# An antibody Fv against a MoaD/ThiS family protein from Thermoplasmata

A lysine at the start of a helix stood out at this site, its long, charged side chain flanked by an arginine and a glutamine and lying near the proline- and glycine-rich C-terminal tail. The target was a MoaD/ThiS family protein from Thermoplasmata, and the binder an antibody Fv with a heavy chain (HC) and a light chain (LC). All structures and outcomes here were computed, and none was measured.

Target sequence: MITVKFYGKLRQLLGSEIKIEEEMKSIEDLLRFLAEKNENIKKLKEHLIFSINQKQASLHDEIKDGDEVSVFLPPTGG

Starting Fv: VH: DVQLKQSGSSLVQPSQSLSVTCTVSGFSITDAWVHWVRQSPGKGLEWLGVISTGGLTFYNAAFISRLSITKDNSKSQVFFKMNSLQARDTAIYYCAREIDLEDNTEVMDYWGQGTSVTVSS VL: DIQVTQTPSSLSASLGGKVTITCKTSQDILKFVAWYQHKPGKGPRLLIHYASRSAPGIPSRFSGSGSGRDYSFSISNLEPEDIATYYCLQELSPPTFGGGTKLEIK

Predicted complex (target, then binder):
Amino acid sequence: MITVKFYGKLRQLLGSEIKIEEEMKSIEDLLRFLAEKNENIKKLKEHLIFSINQKQASLHDEIKDGDEVSVFLPPTGG
Amino acid sequence: DVQLKQSGSSLVQPSQSLSVTCTVSGFSITDAWVHWVRQSPGKGLEWLGVISTGGLTFYNAAFISRLSITKDNSKSQVFFKMNSLQARDTAIYYCAREIDLEDNTEVMDYWGQGTSVTVSS
Amino acid sequence: DIQVTQTPSSLSASLGGKVTITCKTSQDILKFVAWYQHKPGKGPRLLIHYASRSAPGIPSRFSGSGSGRDYSFSISNLEPEDIATYYCLQELSPPTFGGGTKLEIK
Repeated sequence: MITVKFYGKLRQLLGSEIKIEEEMKSIEDLLRFLAEKNENIKKLKEHLIFSINQKQASLHDEIKDGDEVSVFLPPTGG
Repeated sequence: DVQLKQSGSSLVQPSQSLSVTCTVSGFSITDAWVHWVRQSPGKGLEWLGVISTGGLTFYNAAFISRLSITKDNSKSQVFFKMNSLQARDTAIYYCAREIDLEDNTEVMDYWGQGTSVTVSS
Repeated sequence: DIQVTQTPSSLSASLGGKVTITCKTSQDILKFVAWYQHKPGKGPRLLIHYASRSAPGIPSRFSGSGSGRDYSFSISNLEPEDIATYYCLQELSPPTFGGGTKLEIK
């Protein structure tokens, strides 16, 4: 089970937290899963920043059972 | 009683630097982000940048090479510095508080009174 | 950057009347739009956020709506204090403002 926390304006779209029972190998897999649940994720993905257990992560970084993933939508241009 | 008070208007020579101080009351800058926005003749409002509760900064790409935002939490002050000013930088500069409203939205709600900056040609 | 087209650039209306201002964006901004009132010598005043939600203390005669790339803001029962310039702001990165709408009341 993975805990996913959303910050900033993302909370309007996704709430503050969800728990996912499905197996996820990477942040990229997580994004595909979230995009199936909420189409707005597809529109935002280029603007998102991630962490795994409070360490910055990239799309290809691995996710393990019990991990906490944080997702941010910062106010920056890029 | 939330207030953002800005340092007064200034006349700046070309290529010189602008410094504006935003002093806040009624809230802590450890609890809110502070944005900077300017209004220039004919261009309207432009977002310049923001400093987070923890002191991280995010800048508009058009200004990033000459813009610095810092703060002093103990003085309740946010400092805006912009280098290499030219005539086109003549504008009114604003600081604004971003707060997380109870409905999970983040928005610039309270603004300073503005600092009028004229760059002589 | 996301382009914001605000129309009209100015308008004139009667006391007690209603006006509507629109903002169109170059891409879907997912309702992340705010509306501000701006009077000379003062900082902008937040009226509406998240397309349709009133800021605390804002009268209900100020309203907003829209989704996707098309957003509207209305003032009903116009009062003399509503003479101002109004701006929309799209709040994705980087935030960008509409060109403003100057409201006059006869």

Numbering runs sequentially along each chain rather than by an antibody scheme. Antibody residues carry HC or LC, and unprefixed residues belong to the target.

In the starting model, that lysine, K9, met LC F32, LC E91 and the backbone of HC E106. CDR-H3 formed salt bridges with R11, CDR-L1 lay against N40, K43 and L44, and CDR-H1, CDR-H2 and CDR-L3 shared the tail from P74 to G77. Each variant was built on, and compared with, the best design so far, the incumbent.

## 1. HC T57→A

HC T57→A, in CDR-H2, made no appreciable difference in silico. Neither threonine nor alanine held a steady contact with the target, so trimming the side chain presumably removed nothing the interface used. The starting design remained the incumbent.

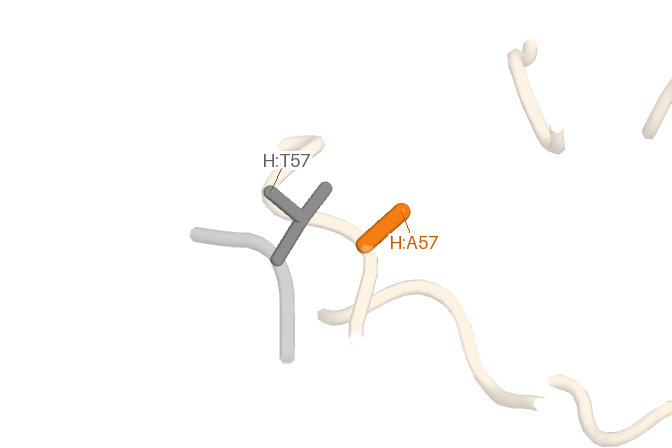
HC T57→A, with no target residue near enough to draw; close-ups show the old side chain in gray, the new in orange and target residues in blue. Here and below, any dashes link polar atoms that lie close in one sampled model; the description keeps to bonds found in a majority of the models.

## 2. LC L30→I + LC P94→L

With LC L30→I + LC P94→L, predicted binding was weaker, and the pair was dropped. LC L30 in CDR-L1 had packed against N40 and L44, and LC P94 in CDR-L3 against G77. The variant could not be placed on the target with confidence. Altered branching or the loss of proline's rigidity might have been responsible, but the two could not be separated.

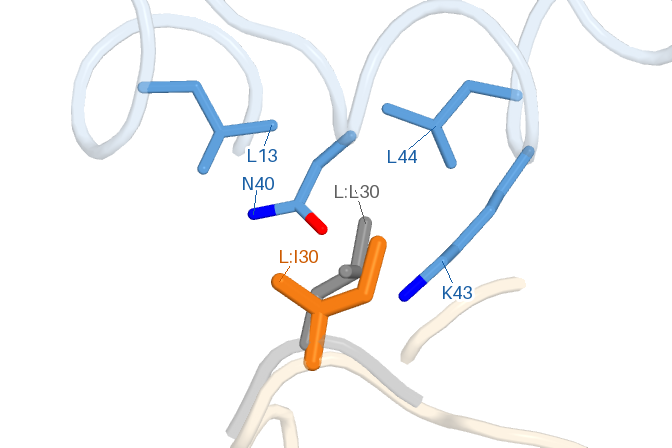
LC L30→I with target L13, N40, K43 and L44.

## 3. LC D28→W + LC P95→F

The variant LC D28→W + LC P95→F underperformed in silico and was set aside. LC D28 in CDR-L1 had formed a salt bridge with K43, which tryptophan cannot do, while LC P95 in CDR-L3 had only grazed P75. No reliable complex emerged, so the lost charge pair was only one possible cause, alongside the added bulk.

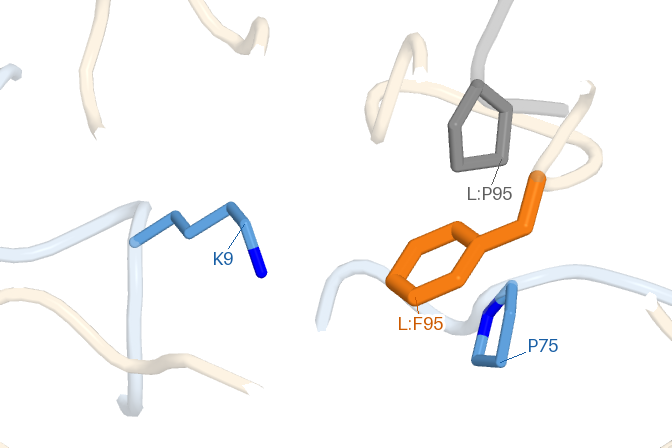
LC P95→F with target K9 and P75.

## 4. HC T105→S

HC T105→S, in CDR-H3, was predicted to be tolerated, with no gain to carry forward. Threonine had merely brushed Q12, whereas serine packed on G8 and hydrogen-bonded to its backbone. The HC L101 backbone gained a bond to R11 and the HC D103 backbone lost its bond to Q12, suggesting that the loop had traded comparable interactions.

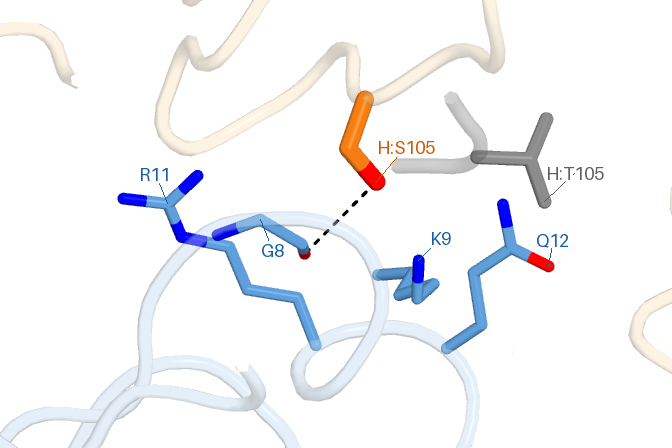
HC T105→S with target G8, K9, R11 and Q12.

## 5. HC D100→E + LC F32→S

Predicted binding weakened with HC D100→E + LC F32→S, and neither was kept. HC D100 in CDR-H3 had paired with R11, and LC F32 in CDR-L1 had spread its ring across K9, Q12 and L13. Glutamate preserves the charge, whereas serine cannot replace an aromatic surface, making the ring the likelier loss. Without a dependable pose, that remained an inference.

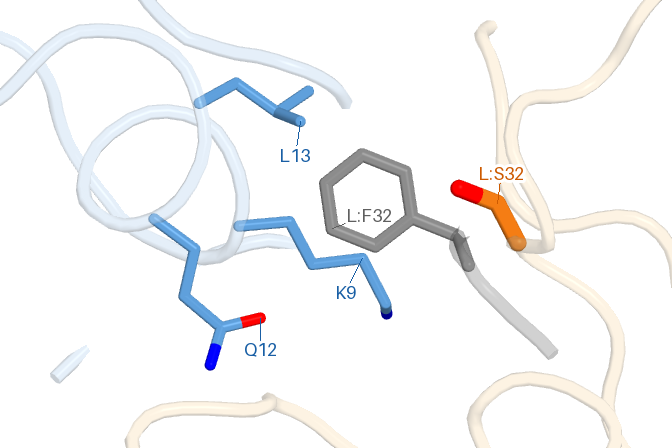
LC F32→S with target K9, Q12 and L13.

## 6. LC L30→S

On its own, LC L30→S was predicted to be damaging and was rejected. Leucine had covered N40 and L44, and with serine the binding mode became uncertain. A small polar residue probably left that patch unfilled. Since isoleucine had also appeared in a weaker-ranked variant, leucine's shape may have mattered as well as its hydrophobicity.

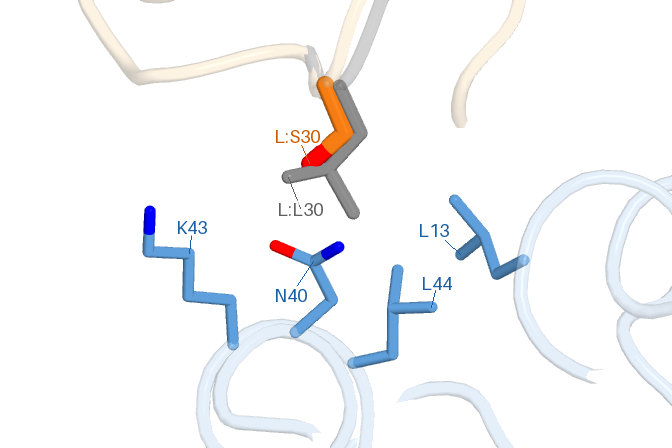
LC L30→S, laid onto the earlier design's pose, with target L13, N40, K43 and L44.

## 7. LC E91→D + LC S93→L

The CDR-L3 pair LC E91→D + LC S93→L outperformed the incumbent in silico by a wide margin and replaced it. LC D91 gave up glutamate's salt bridge with K9 but still packed against the lysine and bonded to it through the backbone. LC S93 had hydrogen-bonded to the backbone of P74 and T76, whereas leucine packed on H47. LC L30 also reached L13.

Nonpolar packing against the histidine ring may have been worth more than the polar bonds surrendered, which compete with water. Neither substitution was tested alone, so the credit belonged to the pair.

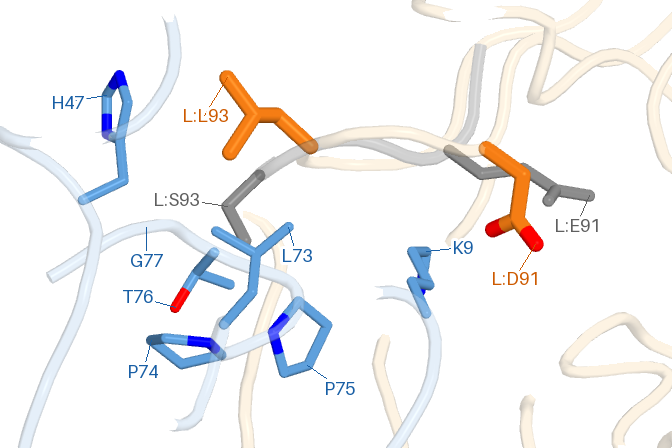
LC S93→L + LC E91→D with target K9, H47 and L73 through G77.

## 8. LC Y50→K + LC L92→Y

Predicted binding was much weaker with LC Y50→K + LC L92→Y, which was discarded. In CDR-L2, LC Y50 had packed on Q12, and lysine scarcely reached it. In CDR-L3, LC Y92 retained leucine's contact with L44 and added a backbone bond to K9. Elsewhere, HC E106 lost its salt bridge with R11, LC L30 left L44, and LC R53 lost its bond to Q12. Either extra positive charge near a basic helix or crowding around L44 could have unsettled the interface.

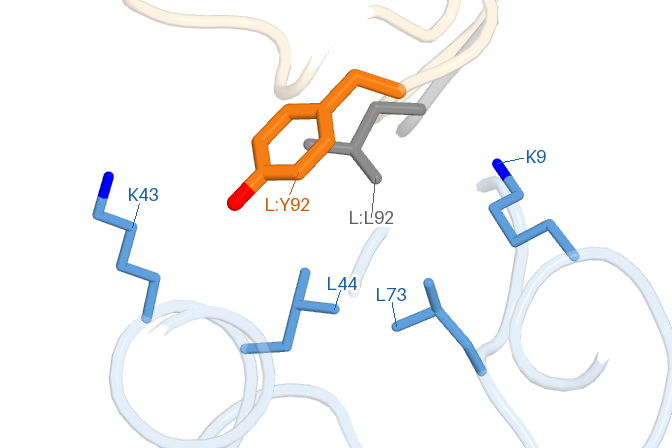
LC L92→Y with target K9, K43, L44 and L73.

## 9. HC S52→Y

HC S52→Y, in CDR-H2, left predicted binding essentially unchanged and was not adopted here. Serine had made no steady contact, while tyrosine packed on P75, as aromatic rings often do on proline. HC W47 and HC V50 joined it, but HC W33 left P75, LC L30 left L13 and LC L92 left L44. Gains and losses apparently cancelled.

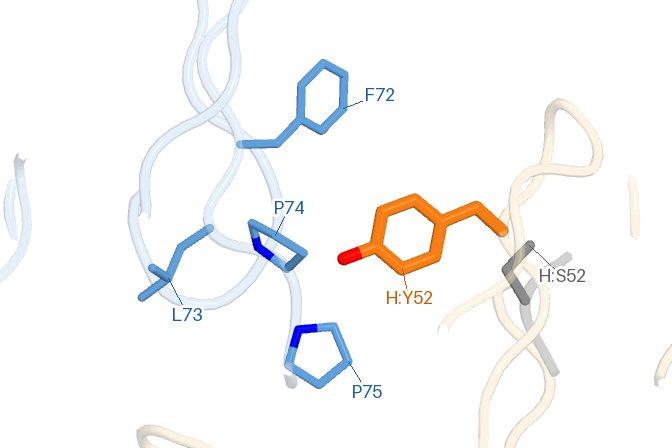
HC S52→Y with target F72, L73, P74 and P75.

## 10. LC Y50→H + LC L93→T + LC P95→A

LC Y50→H + LC L93→T + LC P95→A was predicted to be severely damaging, so the incumbent stood. The substitutions shrank the ring on Q12, shortened the side chain on H47 and removed a proline at the fringe of P75. No convincing docked arrangement resulted, leaving their individual effects unresolved.

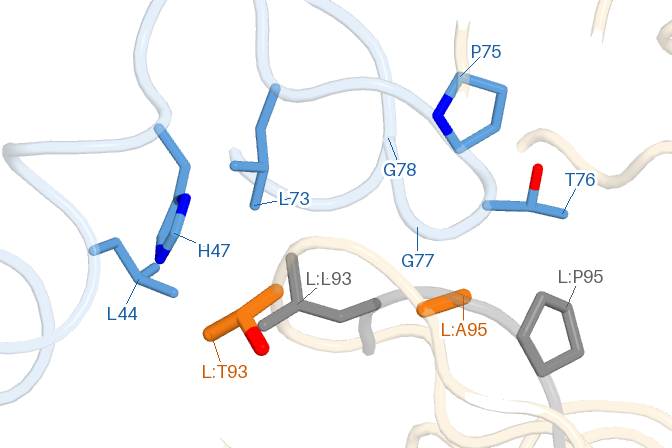
LC L93→T + LC P95→A with target L44, H47, L73 and P75 through G78.

## 11. HC S52→Y + HC E106→Y + LC P94→A

Predicted binding was stronger with HC S52→Y + HC E106→Y + LC P94→A, and all three passed into the new incumbent. HC E106 in CDR-H3 had packed on G8 and paired with R11. Tyrosine gave up that charge but lay across G8, K9, R11 and Q12. HC Y52 again met P75, and LC A94 kept proline's contact with T76. HC W33 shifted from P75 to G8, and HC E102 bonded to S16.

A broad ring suits an exposed glycine and the aliphatic stems of long polar side chains. As HC S52→Y alone had been neutral, HC Y106 was a plausible source of the gain, though it was not isolated.

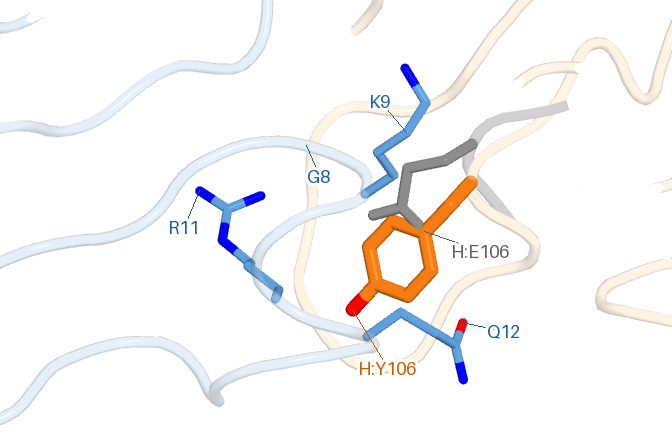
HC E106→Y with target G8, K9, R11 and Q12.

## 12. LC L93→E + LC P95→D

LC L93→E + LC P95→D underperformed badly in silico and went no further. LC L93 had by now been packing on H47, G77 and G78, while glutamate only skimmed H47, P75 and T76. LC D95 lost proline's marginal contact with P75. HC W47 and HC F58 also let go of P75 and P74, respectively. The carboxylates found no salt bridges and were probably poor partners for this largely nonpolar stretch.

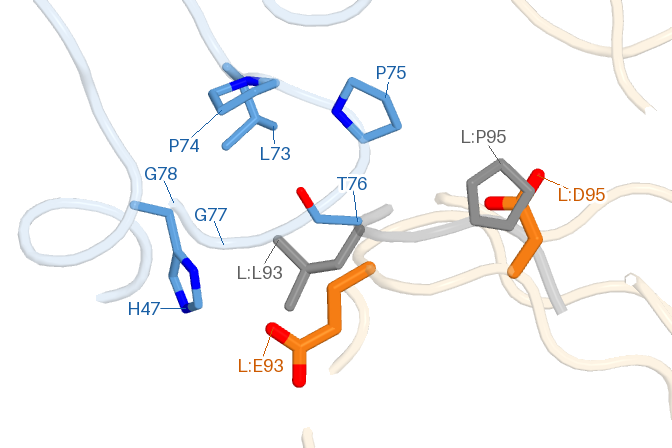
LC L93→E + LC P95→D with target H47 and L73 through G78.

## 13. HC T105→I

HC T105→I was predicted to be advantageous and became part of the incumbent. Neither side chain touched the target steadily, and the HC E102 hydrogen bond to S16 disappeared, so the contacts did not explain the gain. An effect on the conformation of CDR-H3 was conceivable.

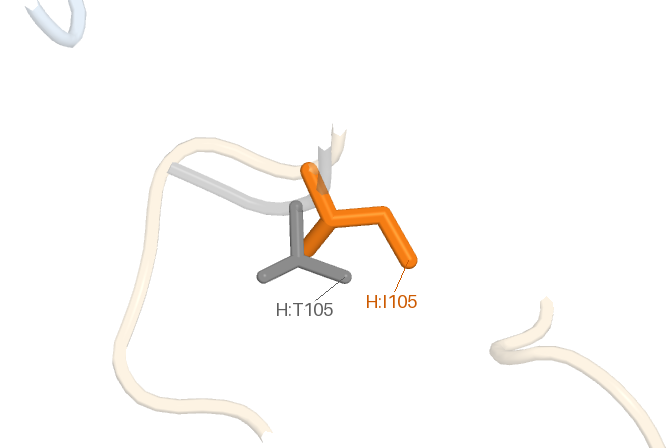
HC T105→I, with no target residue near enough to draw.

## 14. HC Y106→M + LC D91→V

The combination HC Y106→M + LC D91→V underperformed in silico and was not retained. Methionine still covered G8, K9 and Q12 but missed R11, and HC D100 lost its hydrogen bonds with G8 and R11. LC V91 kept the backbone bond to K9, which needs no particular side chain. The missing ring may have loosened CDR-H3, although removing an acid near K9 could also have contributed.

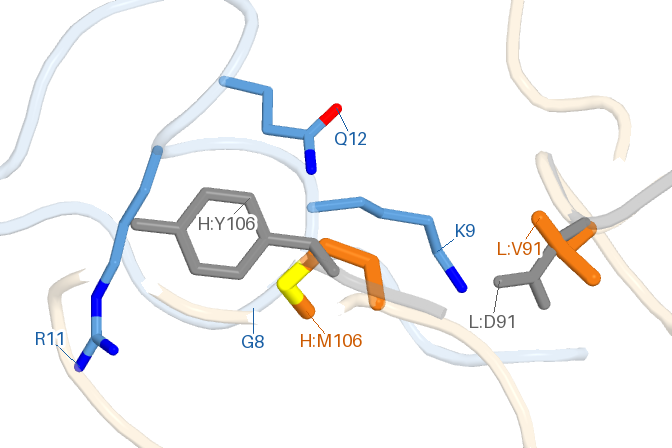
HC Y106→M + LC D91→V with target G8, K9, R11 and Q12.

## 15. HC E102→Y + LC D28→E + LC Y50→F

For HC E102→Y + LC D28→E + LC Y50→F, predicted binding was weaker, and the incumbent was unchanged. The LC substitutions preserved the salt bridge with K43 and the packing on Q12. In CDR-H3, HC Y102 lost glutamate's contact with S16, while HC W33 left G8 and HC D100 lost its hydrogen bonds with G8 and R11. This pointed to a disturbed HC contact surface, without proving which substitution caused it.

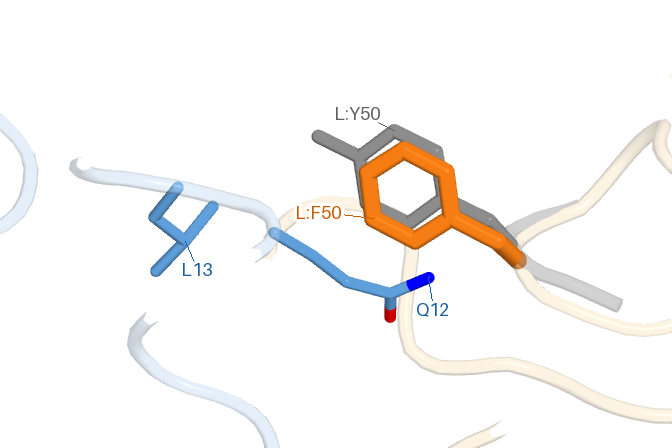
LC Y50→F with target Q12 and L13.

## 16. LC D28→N + LC D91→S + LC A94→F

LC D28→N + LC D91→S + LC A94→F was predicted to be highly damaging and was abandoned. Asparagine lost the salt bridge and hardly contacted K43. LC S91 kept the backbone bond to K9, and LC F94, despite its size, touched the tail as lightly as alanine had. The backbone bond between LC D1 and G78 also went. Removing acids opposite the lysines was a reasonable suspect, as was extra bulk beside the tail.

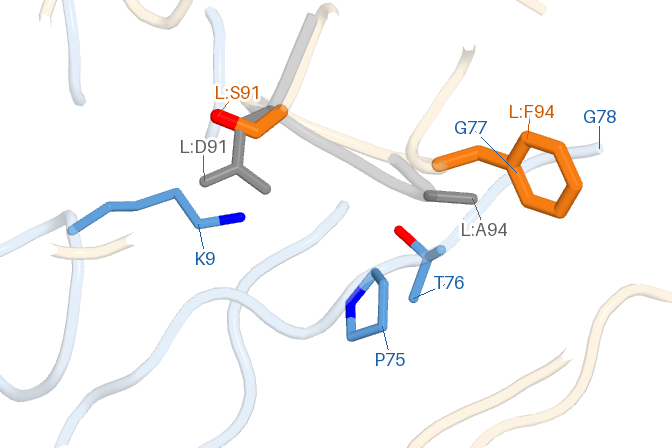
LC A94→F + LC D91→S with target K9 and P75 through G78.

## 17. HC Y106→L

The single substitution HC Y106→L weakened predicted binding and was not kept. Where tyrosine had spanned G8, K9, R11 and Q12, leucine made no steady contact. HC I105 took over G8, K9 and Q12, but HC W33 and HC D100 lost their hold on G8, and HC W47 left P75. This isolated the value of tyrosine over leucine and suggested that hydrophobicity alone could not stand in for the ring.

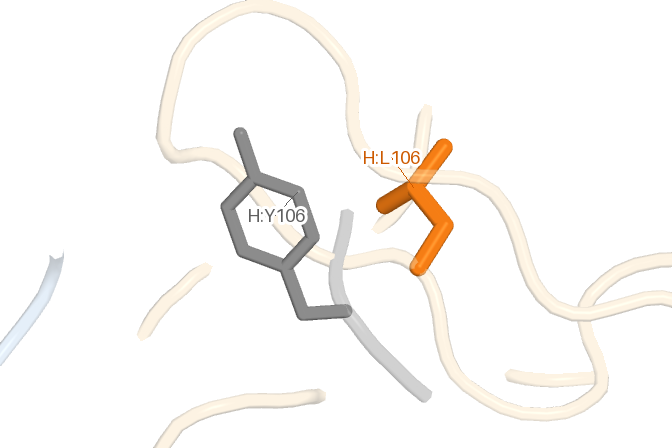
HC Y106→L, with the old binder laid onto the new pose and no target residue near enough to draw.

## 18. HC Y52→W + HC Y106→I + LC L92→V

HC Y52→W + HC Y106→I + LC L92→V underperformed in silico, leaving the incumbent in place. Tryptophan extended the packing on P75 to I49 and P74. However, HC I106 held no steady contact, and LC V92 only brushed L44, where leucine had packed. HC W33 and HC D100 again lost G8. The resemblance to HC Y106→L implicated the missing tyrosine, though any benefit or cost of the other substitutions stayed hidden.

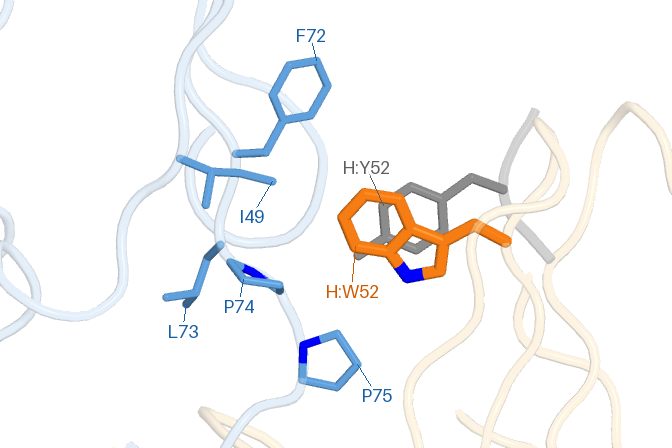
HC Y52→W with target I49 and F72 through P75.

## The resulting design

The best design overall was variant 13, carrying HC S52→Y + HC T105→I + HC E106→Y + LC E91→D + LC S93→L + LC P94→A. It far outperformed the starting Fv in silico, and its interface was predicted with confidence.

Final Fv: VH: DVQLKQSGSSLVQPSQSLSVTCTVSGFSITDAWVHWVRQSPGKGLEWLGVIYTGGLTFYNAAFISRLSITKDNSKSQVFFKMNSLQARDTAIYYCAREIDLEDNIYVMDYWGQGTSVTVSS VL: DIQVTQTPSSLSASLGGKVTITCKTSQDILKFVAWYQHKPGKGPRLLIHYASRSAPGIPSRFSGSGSGRDYSFSISNLEPEDIATYYCLQDLLAPTFGGGTKLEIK

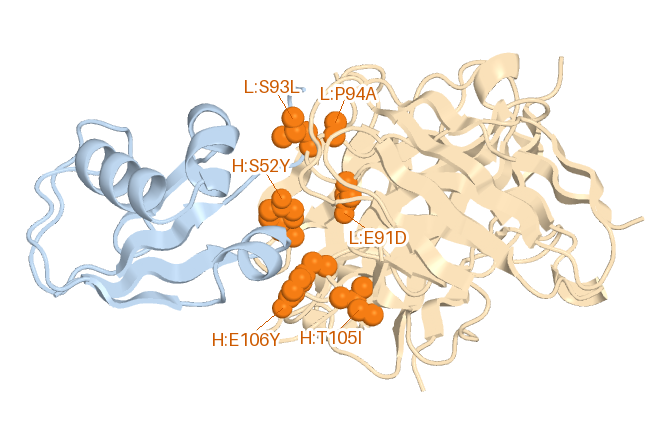
The whole final complex, with the target in pale blue, the binder in pale orange and side chains that differ from the start as orange spheres.

## What this target wants from a binder

The predictions favored aromatic cover over the patch from G8 to L13: tyrosine at HC 106, supported by HC W33, LC F32 and LC Y50. They favored leucines on the neighboring helical surface, with LC L30 against N40 and L44, LC L92 against L44, and LC L93 between H47 and the terminal glycines. Around P74 to T76, the best model placed the rings of HC W47, HC Y52 and HC F58, although adding HC Y52 alone brought no gain.

Acids remained at HC D100 for R11, LC D28 for K43 and LC D91 near K9, yet both improvements that surrendered a salt bridge showed that charge pairs could be traded for other contacts. Isoleucine was preferred at HC 105 for reasons the contacts left open.

The clearest things to avoid, according to the predictions, were an aliphatic residue at HC 106 and serine at LC 30. On the less certain evidence of combined substitutions, they also disfavored acids in CDR-L3 facing the tail, bulky residues at LC 94, losing the acid at LC 28, and replacing LC F32 or LC Y50.